# Fitting a minibinder to UreE

A glycine lies exposed on a helix of the bacterial urease accessory protein UreE, leaving a patch of bare backbone between neighbouring histidines. The target site runs along that helix and onto the loops and strand beside it. Each change in binding described here is a computed prediction, as is each structure, and none has been measured.

Target sequence: MILKEILGNVKDFDTKGKAIDKVKISADDRLKRVVRLTSDNGVDIGINLSTETILKDGDVLAEDENSVFVLECLPQDVLVIKPEDIVTMAFAAHSIGNRHAPAVFEQGAMIIEYDYLIAQWLDEHNIPFTRENLVVSNPLKHASHHH

Starting binder, 63 residues: SFEDTPEYRQFKRLVRELREDGVELPGQFLENLRAAIKGAGEAGMSIDDEALRRIRELIRRSQ

Predicted starting complex, target first:
């Protein structure tokens, strides 16, 4: 089936007692406008979003007589960076941006995709970070190409 | 919204001053810097003139 919009999110969607069929998506596939996925029960689902809609964990993709198809975002390998002050935070953001790495800010931390050279740079500058495998709420997307 | 905050005004001032210094500001840097300043404001970090001066100096020296 091919889907052009999200029906809602599992947090507030009435499943009407239907079974949940999970649809797993990688971090890389979350960045695509057109993607083909297969549910845990083997149902083929094509997603073709016509807007800048962001696919989020728990999104309800579809519903049939027996099932509600719910997106499950897979975790990705990241650096979770917690600078001690705004000066260090801004310096890190600049240096990471010069390496063309997108960053998001969640719960007081800067999160980027794992990169060996960036991890080495953070160590050299005594900037606190951890390497983690987690689901990022807002996908790590490169800057817009709108000129 | 962030665009109505003192943090956004500080972000815009920093960008303007960096451009006056001849610093290259690729789009990814601007997005990351904007997000960092927004996140700092949400975390209650103060962004005063001394902090902006130090940020500007660090970025300029890293060129």

The binder's second and third helices lie against the target helix from Ile86 to Gly97, while binder Gln28 and Asn32 form hydrogen bonds to the backbone of target loops. Each round makes one or more replacements in the running best, which at first is the starting design.

## The face of the second helix

Round 1. What's the likely effect of L33W, in the binder's second helix?

Result: Likely no real change in predicted binding. Leucine rests against target Ala90, and the much larger tryptophan finds no further partner, while binder Asn32 loses touch with target Ala93. The extra bulk seems to buy nothing, and Leu33 stays.

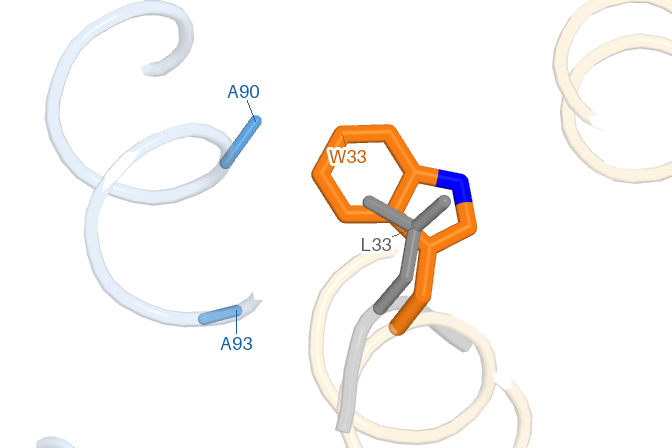
L33W near target Ala90 and Ala93, with the old side chain gray, the new one orange and the target's residues blue. In every panel, a dashed line is a polar contact in that particular model; only those that persist from model to model count as bonds in the text.

Round 2. For the A35W variant, in which direction, if any, does binding move?

Result: No directional change is predicted. Binder Ala35 only grazes Phe105 on the target strand, whereas tryptophan settles against it. Pairing aromatic rings is often favorable, but this contact brings no evident advantage, and the replacement is dropped.

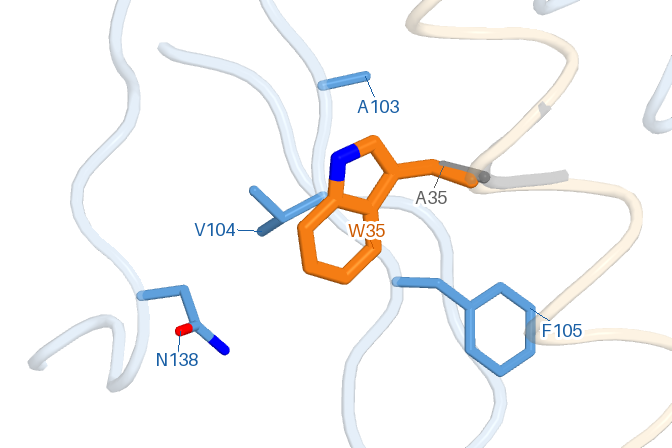
A35W beside target Ala103, Val104 and Phe105.

Round 3. Are L33F and A40I together positive, negative or null for affinity?

Result: Null, the prediction suggests. Both second-helix side chains grow but keep the same partners, target Ala90 for position 33 and target Ile86 for position 40. Binder Asn32 again parts from target Ala93. The added hydrophobic surface reaches nothing new, and neither replacement is kept.

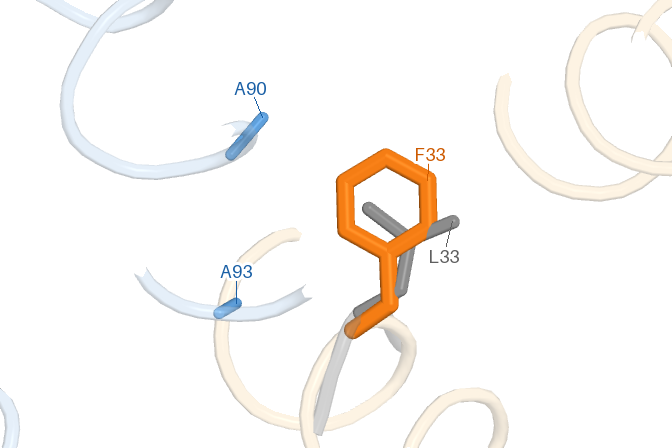
L33F with target Ala90 and Ala93.

## Around target Phe91 and His94

Round 4. What's the likely effect of S62E, near the end of the binder's third helix?

Result: Likely little change in modelled binding. Serine lightly brushes target Phe91 and His94. The longer, negatively charged glutamate cannot be placed reliably, so its contacts offer no explanation. Ser62 remains.

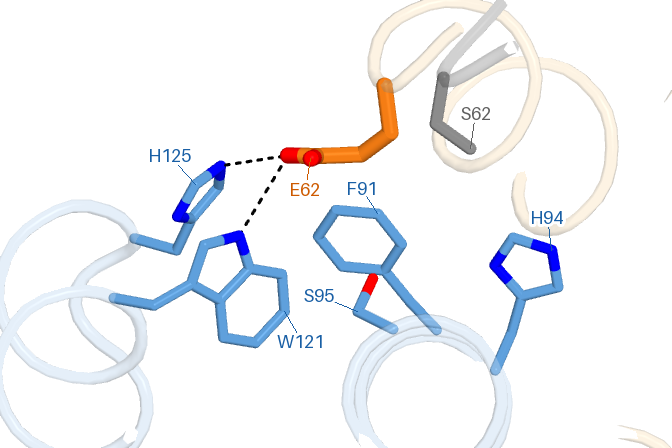
S62E near target Phe91, His94 and Trp121.

Round 5. Which way, if at all, does binding shift with L58D, also in the third helix?

Result: No shift is expected. Leucine lies against target Phe91, while the short, charged aspartate only skims that ring and target Val87. Binder Ser62 gains a hydrogen bond to target His94, which may offset the lost hydrophobic contact. The starting design is still the running best.

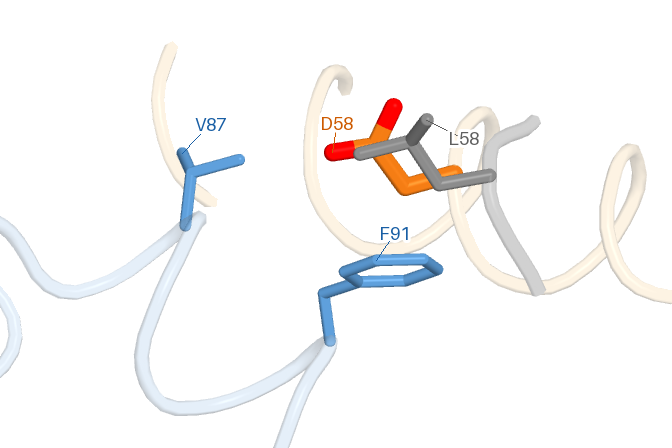
L58D beside target Val87 and Phe91.

Round 6. Would you rate F29L, early in the second helix, as positive, negative or null for affinity?

Result: Positive, by prediction, and it enters the running best. Leucine keeps phenylalanine's contacts with target His94 and Gly97 and adds target Asn98, although binder Gln28 loses its packing against target Gly97, as does binder Asn32 against target Ala103. A smaller side chain may sit more comfortably where the binder passes over the glycine.

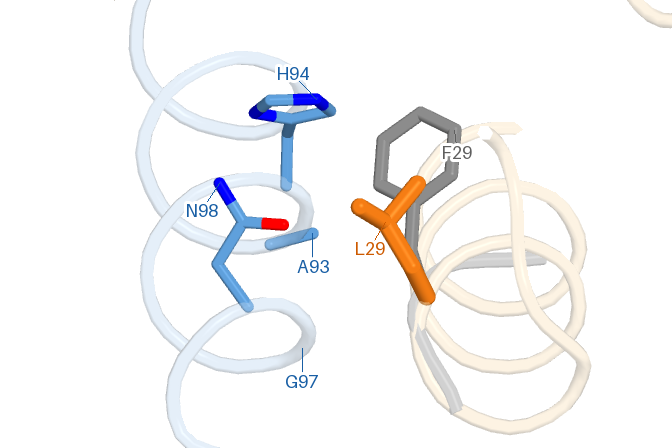
F29L facing target His94, Gly97 and Asn98.

Round 7. What's the likely effect of I59R, in the third helix?

Result: Likely a large loss in predicted binding, so Ile59 stays. Isoleucine leans on the ring of target His94, and the modelling gives no dependable position for arginine. One plausible reading is that a long, charged side chain fits poorly where a compact hydrophobic one sat.

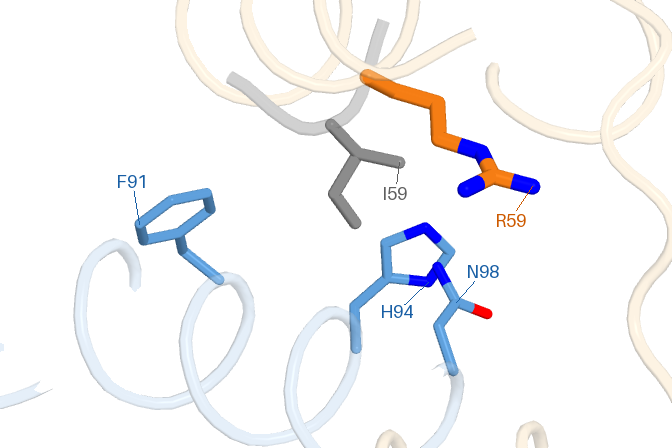
I59R near target Phe91, His94 and Asn98.

## From the target's tail to the start of its helix

Round 8. For G27N, in the second helix, what is the direction of any change in binding?

Result: Neither up nor down, as computed. Binder Gly27 has only a glancing contact with target Ala143, and asparagine adds an equally faint one with target Ser144. The position appears too peripheral for a polar side chain to matter, and glycine is retained.

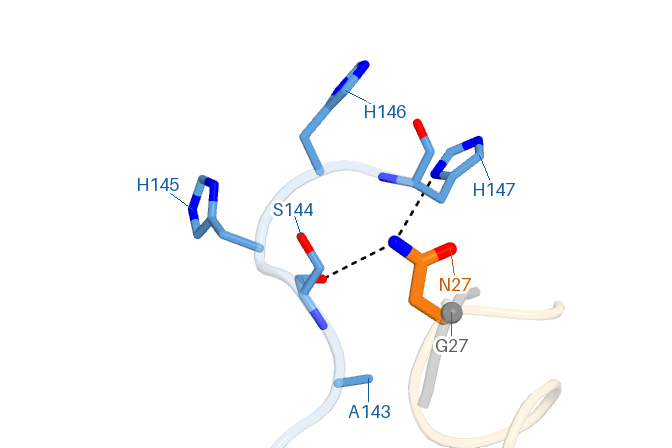
G27N beside the target's tail, from Ala143 to His147.

Round 9. Is A51F, in the third helix, positive, negative or null for affinity?

Result: Strongly negative, according to the prediction. Binder Ala51 sits just within reach of target Ile86 and Val87, which might suggest a gap to fill. Phenylalanine has no trustworthy placement, however, so it is only an inference that the space is too tight for a ring. Ala51 stays.

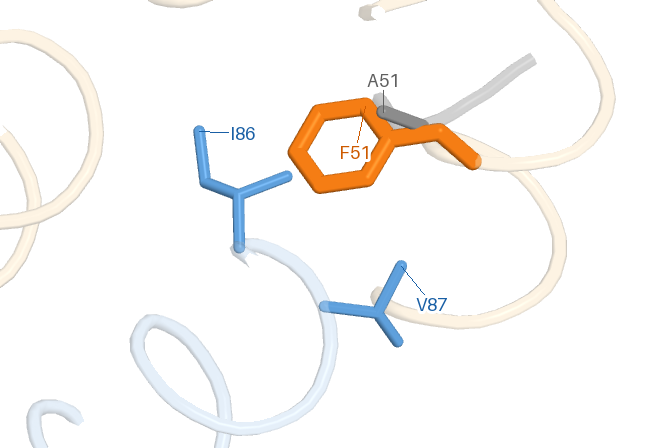
A51F with target Ile86 and Val87.

Round 10. What's the likely effect of L33F alone, now that the binder carries Leu29?

Result: Likely no real change in computed binding. Phenylalanine keeps leucine's contact with target Ala90 and also reaches target His94. As in rounds 1 and 3, an aromatic side chain seems tolerated here without being rewarded, and the running best keeps Leu33.

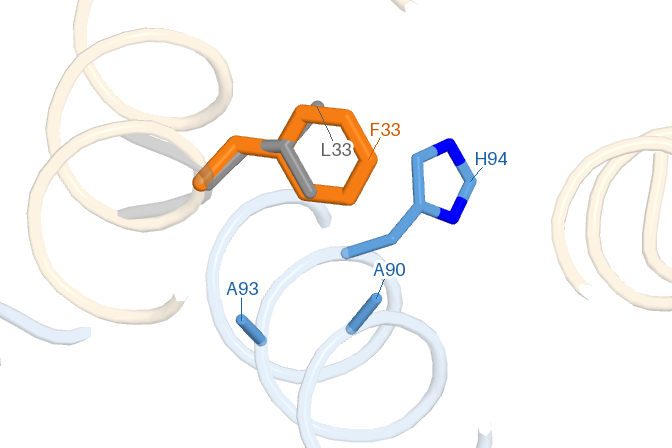
L33F near target Ala90, Ala93 and His94.

Round 11. In which direction, if any, does I37F in the second helix move binding?

Result: Sharply upward: predicted binding improves greatly, and Phe37 is carried forward. Isoleucine scarcely reaches target Ile86, whereas phenylalanine presses against it. Binder Ile55 also comes into contact with that residue as binder Met45 gives it up. Better coverage of this hydrophobic end of the target helix may account for the gain.

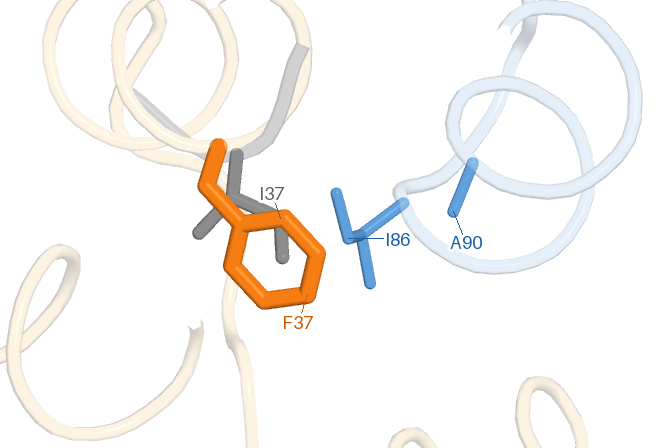
I37F beside target Ile86 and Ala90.

## The loops of target and binder

Round 12. How would you rate N32T for affinity: positive, negative or null?

Result: Most likely null, as modelled. From the second helix, binder Asn32 hydrogen-bonds to the backbone of target Ala101 and Ala103. The shorter threonine loses both bonds and keeps only the contact with target Ala93.

The neighbours rearrange too. Binder Gln28 trades packing against target Ala101 and Pro102 for Ala143, which binder Glu31 releases, and binder Ala35 and Ala36 meet target Phe105. These shifts may compensate for the missing bonds. Asn32 remains.

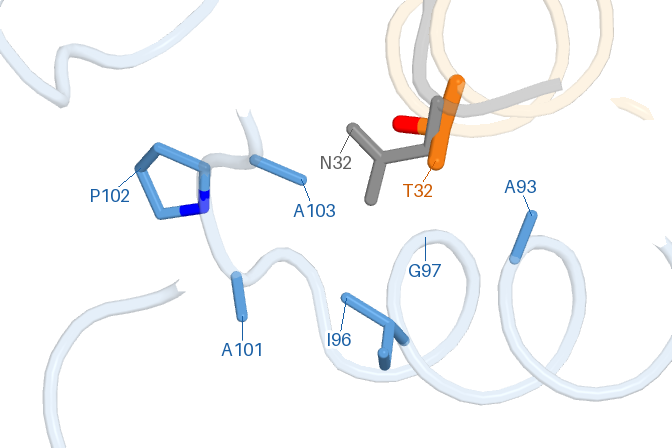
N32T among target Ala93, Ala101, Pro102 and Ala103.

Round 13. What's the likely effect of M45Y, in the loop between the binder's second and third helices?

Result: Likely a steep fall in predicted binding, so Met45 is kept. Methionine touches target Asp85 and Met89. Tyrosine holds only the latter, and binder Phe37 separates from target Ile86. A flexible side chain may follow this surface better than a rigid ring, though the lost contacts alone need not explain so large a drop.

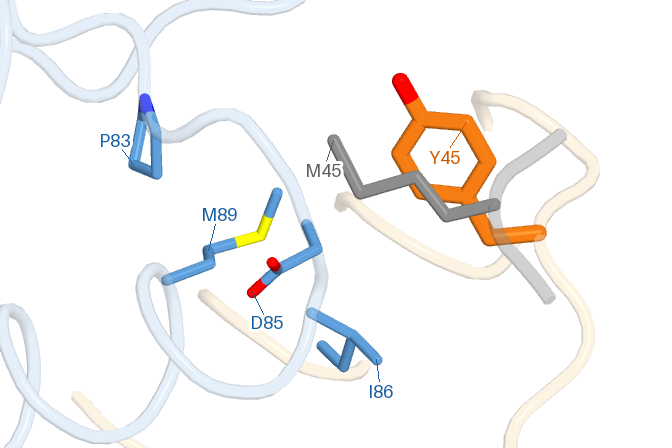
M45Y near target Asp85, Ile86 and Met89.

## The target helix and its neighbouring strand

Round 14. For the L29A variant, which way does binding go, if it moves at all?

Result: Upward: modelled binding improves, and Ala29 joins the running best. Alanine gives up target His94 and Asn98 and touches only Gly97. Meanwhile binder Pro26 meets target Asn98, binder Gln28 returns to target Gly97, and binder Ala35 reaches target Phe105.

The gain comes even though binder Phe37 leaves target Ile86 and binder Met45 leaves target Met89. From phenylalanine to leucine to alanine, each reduction is favored, suggesting that a small residue lets this part of the second helix settle closer to the target.

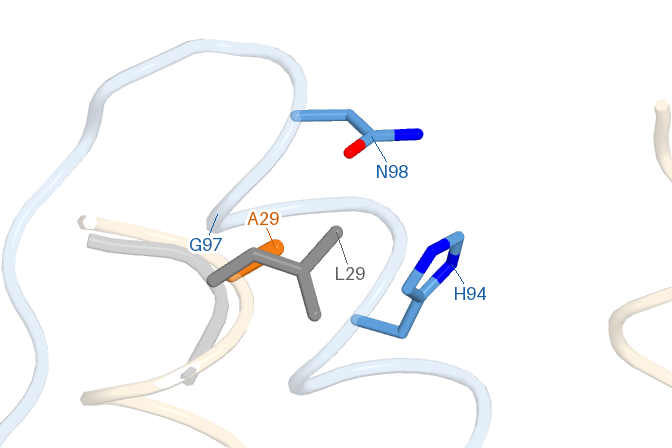
L29A facing target His94, Gly97 and Asn98.

Round 15. Taken together, are A40R in the second helix and L58H in the third positive, negative or null for affinity?

Result: Null is the prediction. Arginine keeps alanine's contact with target Ile86, while histidine keeps leucine's with target Phe91 and adds target Val87. Both polar side chains can offer carbon surface to a hydrophobic partner, which may be why the pair is tolerated. Neither is carried forward.

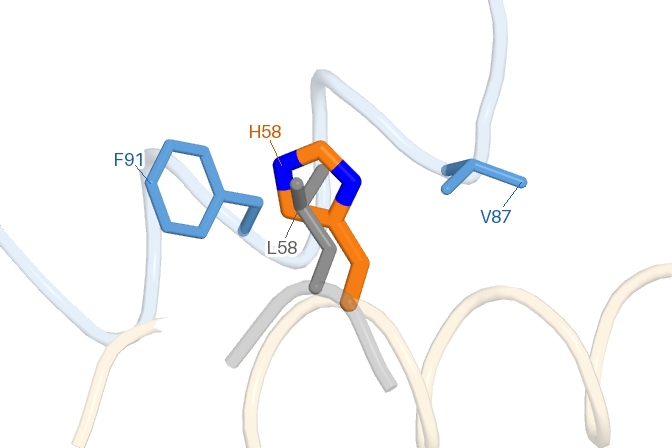
L58H beside target Val87 and Phe91.

Round 16. What's the likely effect of G39A in the second helix combined with L58R in the third?

Result: Likely a gain in predicted binding, and both enter the running best. Binder Gly39 hardly meets target Phe105, whereas alanine's methyl group rests on the ring. Arginine, like leucine, lies against target Phe91, and binder Ala40 loses contact with target Ile86.

Alanine generally steadies a helix better than glycine, and arginine can interact favorably with an aromatic ring. Either could contribute, but neither replacement is tested alone, so the credit belongs to the pair.

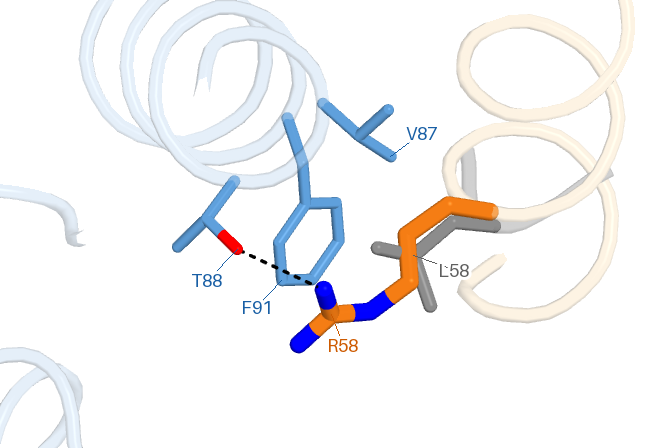
L58R near target Val87, Thr88 and Phe91.

## The interface as a whole

The best design overall carries F29A, I37F, G39A and L58R. It is predicted to bind far better than the start, with a confidently modelled interface.

Its sequence: SFEDTPEYRQFKRLVRELREDGVELPGQALENLRAAFKAAGEAGMSIDDEALRRIRERIRRSQ

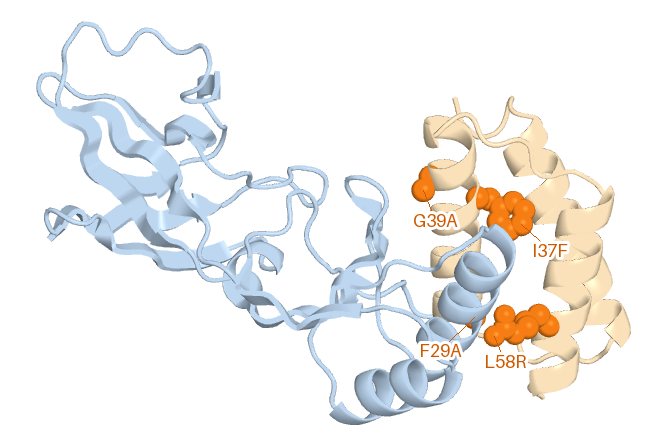
The whole final complex, with the target pale blue, the binder pale orange and the side chains that differ from the start as orange spheres.

The predictions favor a second helix that presents small side chains to UreE: alanine at binder position 29 over target Gly97, and Ala35, Ala36 and Ala39 around target Phe105. Leucine is enough at position 33, against target Ala90 and His94. Binder Gln28 and Asn32 supply hydrogen bonds to the target's loop backbone, although threonine does about as well at 32.

Near target Ile86 and Val87, the predictions favor hydrophobic binder residues, with Met45, Ile47 and Ile55 making contact. Phenylalanine is strongly preferred to isoleucine at 37, yet its contact with target Ile86 does not persist in the final model, so its role is uncertain. On the third helix, binder Ile59 covers target Phe91 and His94, while position 58 accepts varied chemistry, including the arginine that arrives with Ala39.

The replacements to avoid, by these predictions, are arginine at 59, phenylalanine at 51, tyrosine at 45 and a return to bulk at 29. A larger side chain that merely adds a contact, as at 33 or 35, is not enough to improve predicted binding.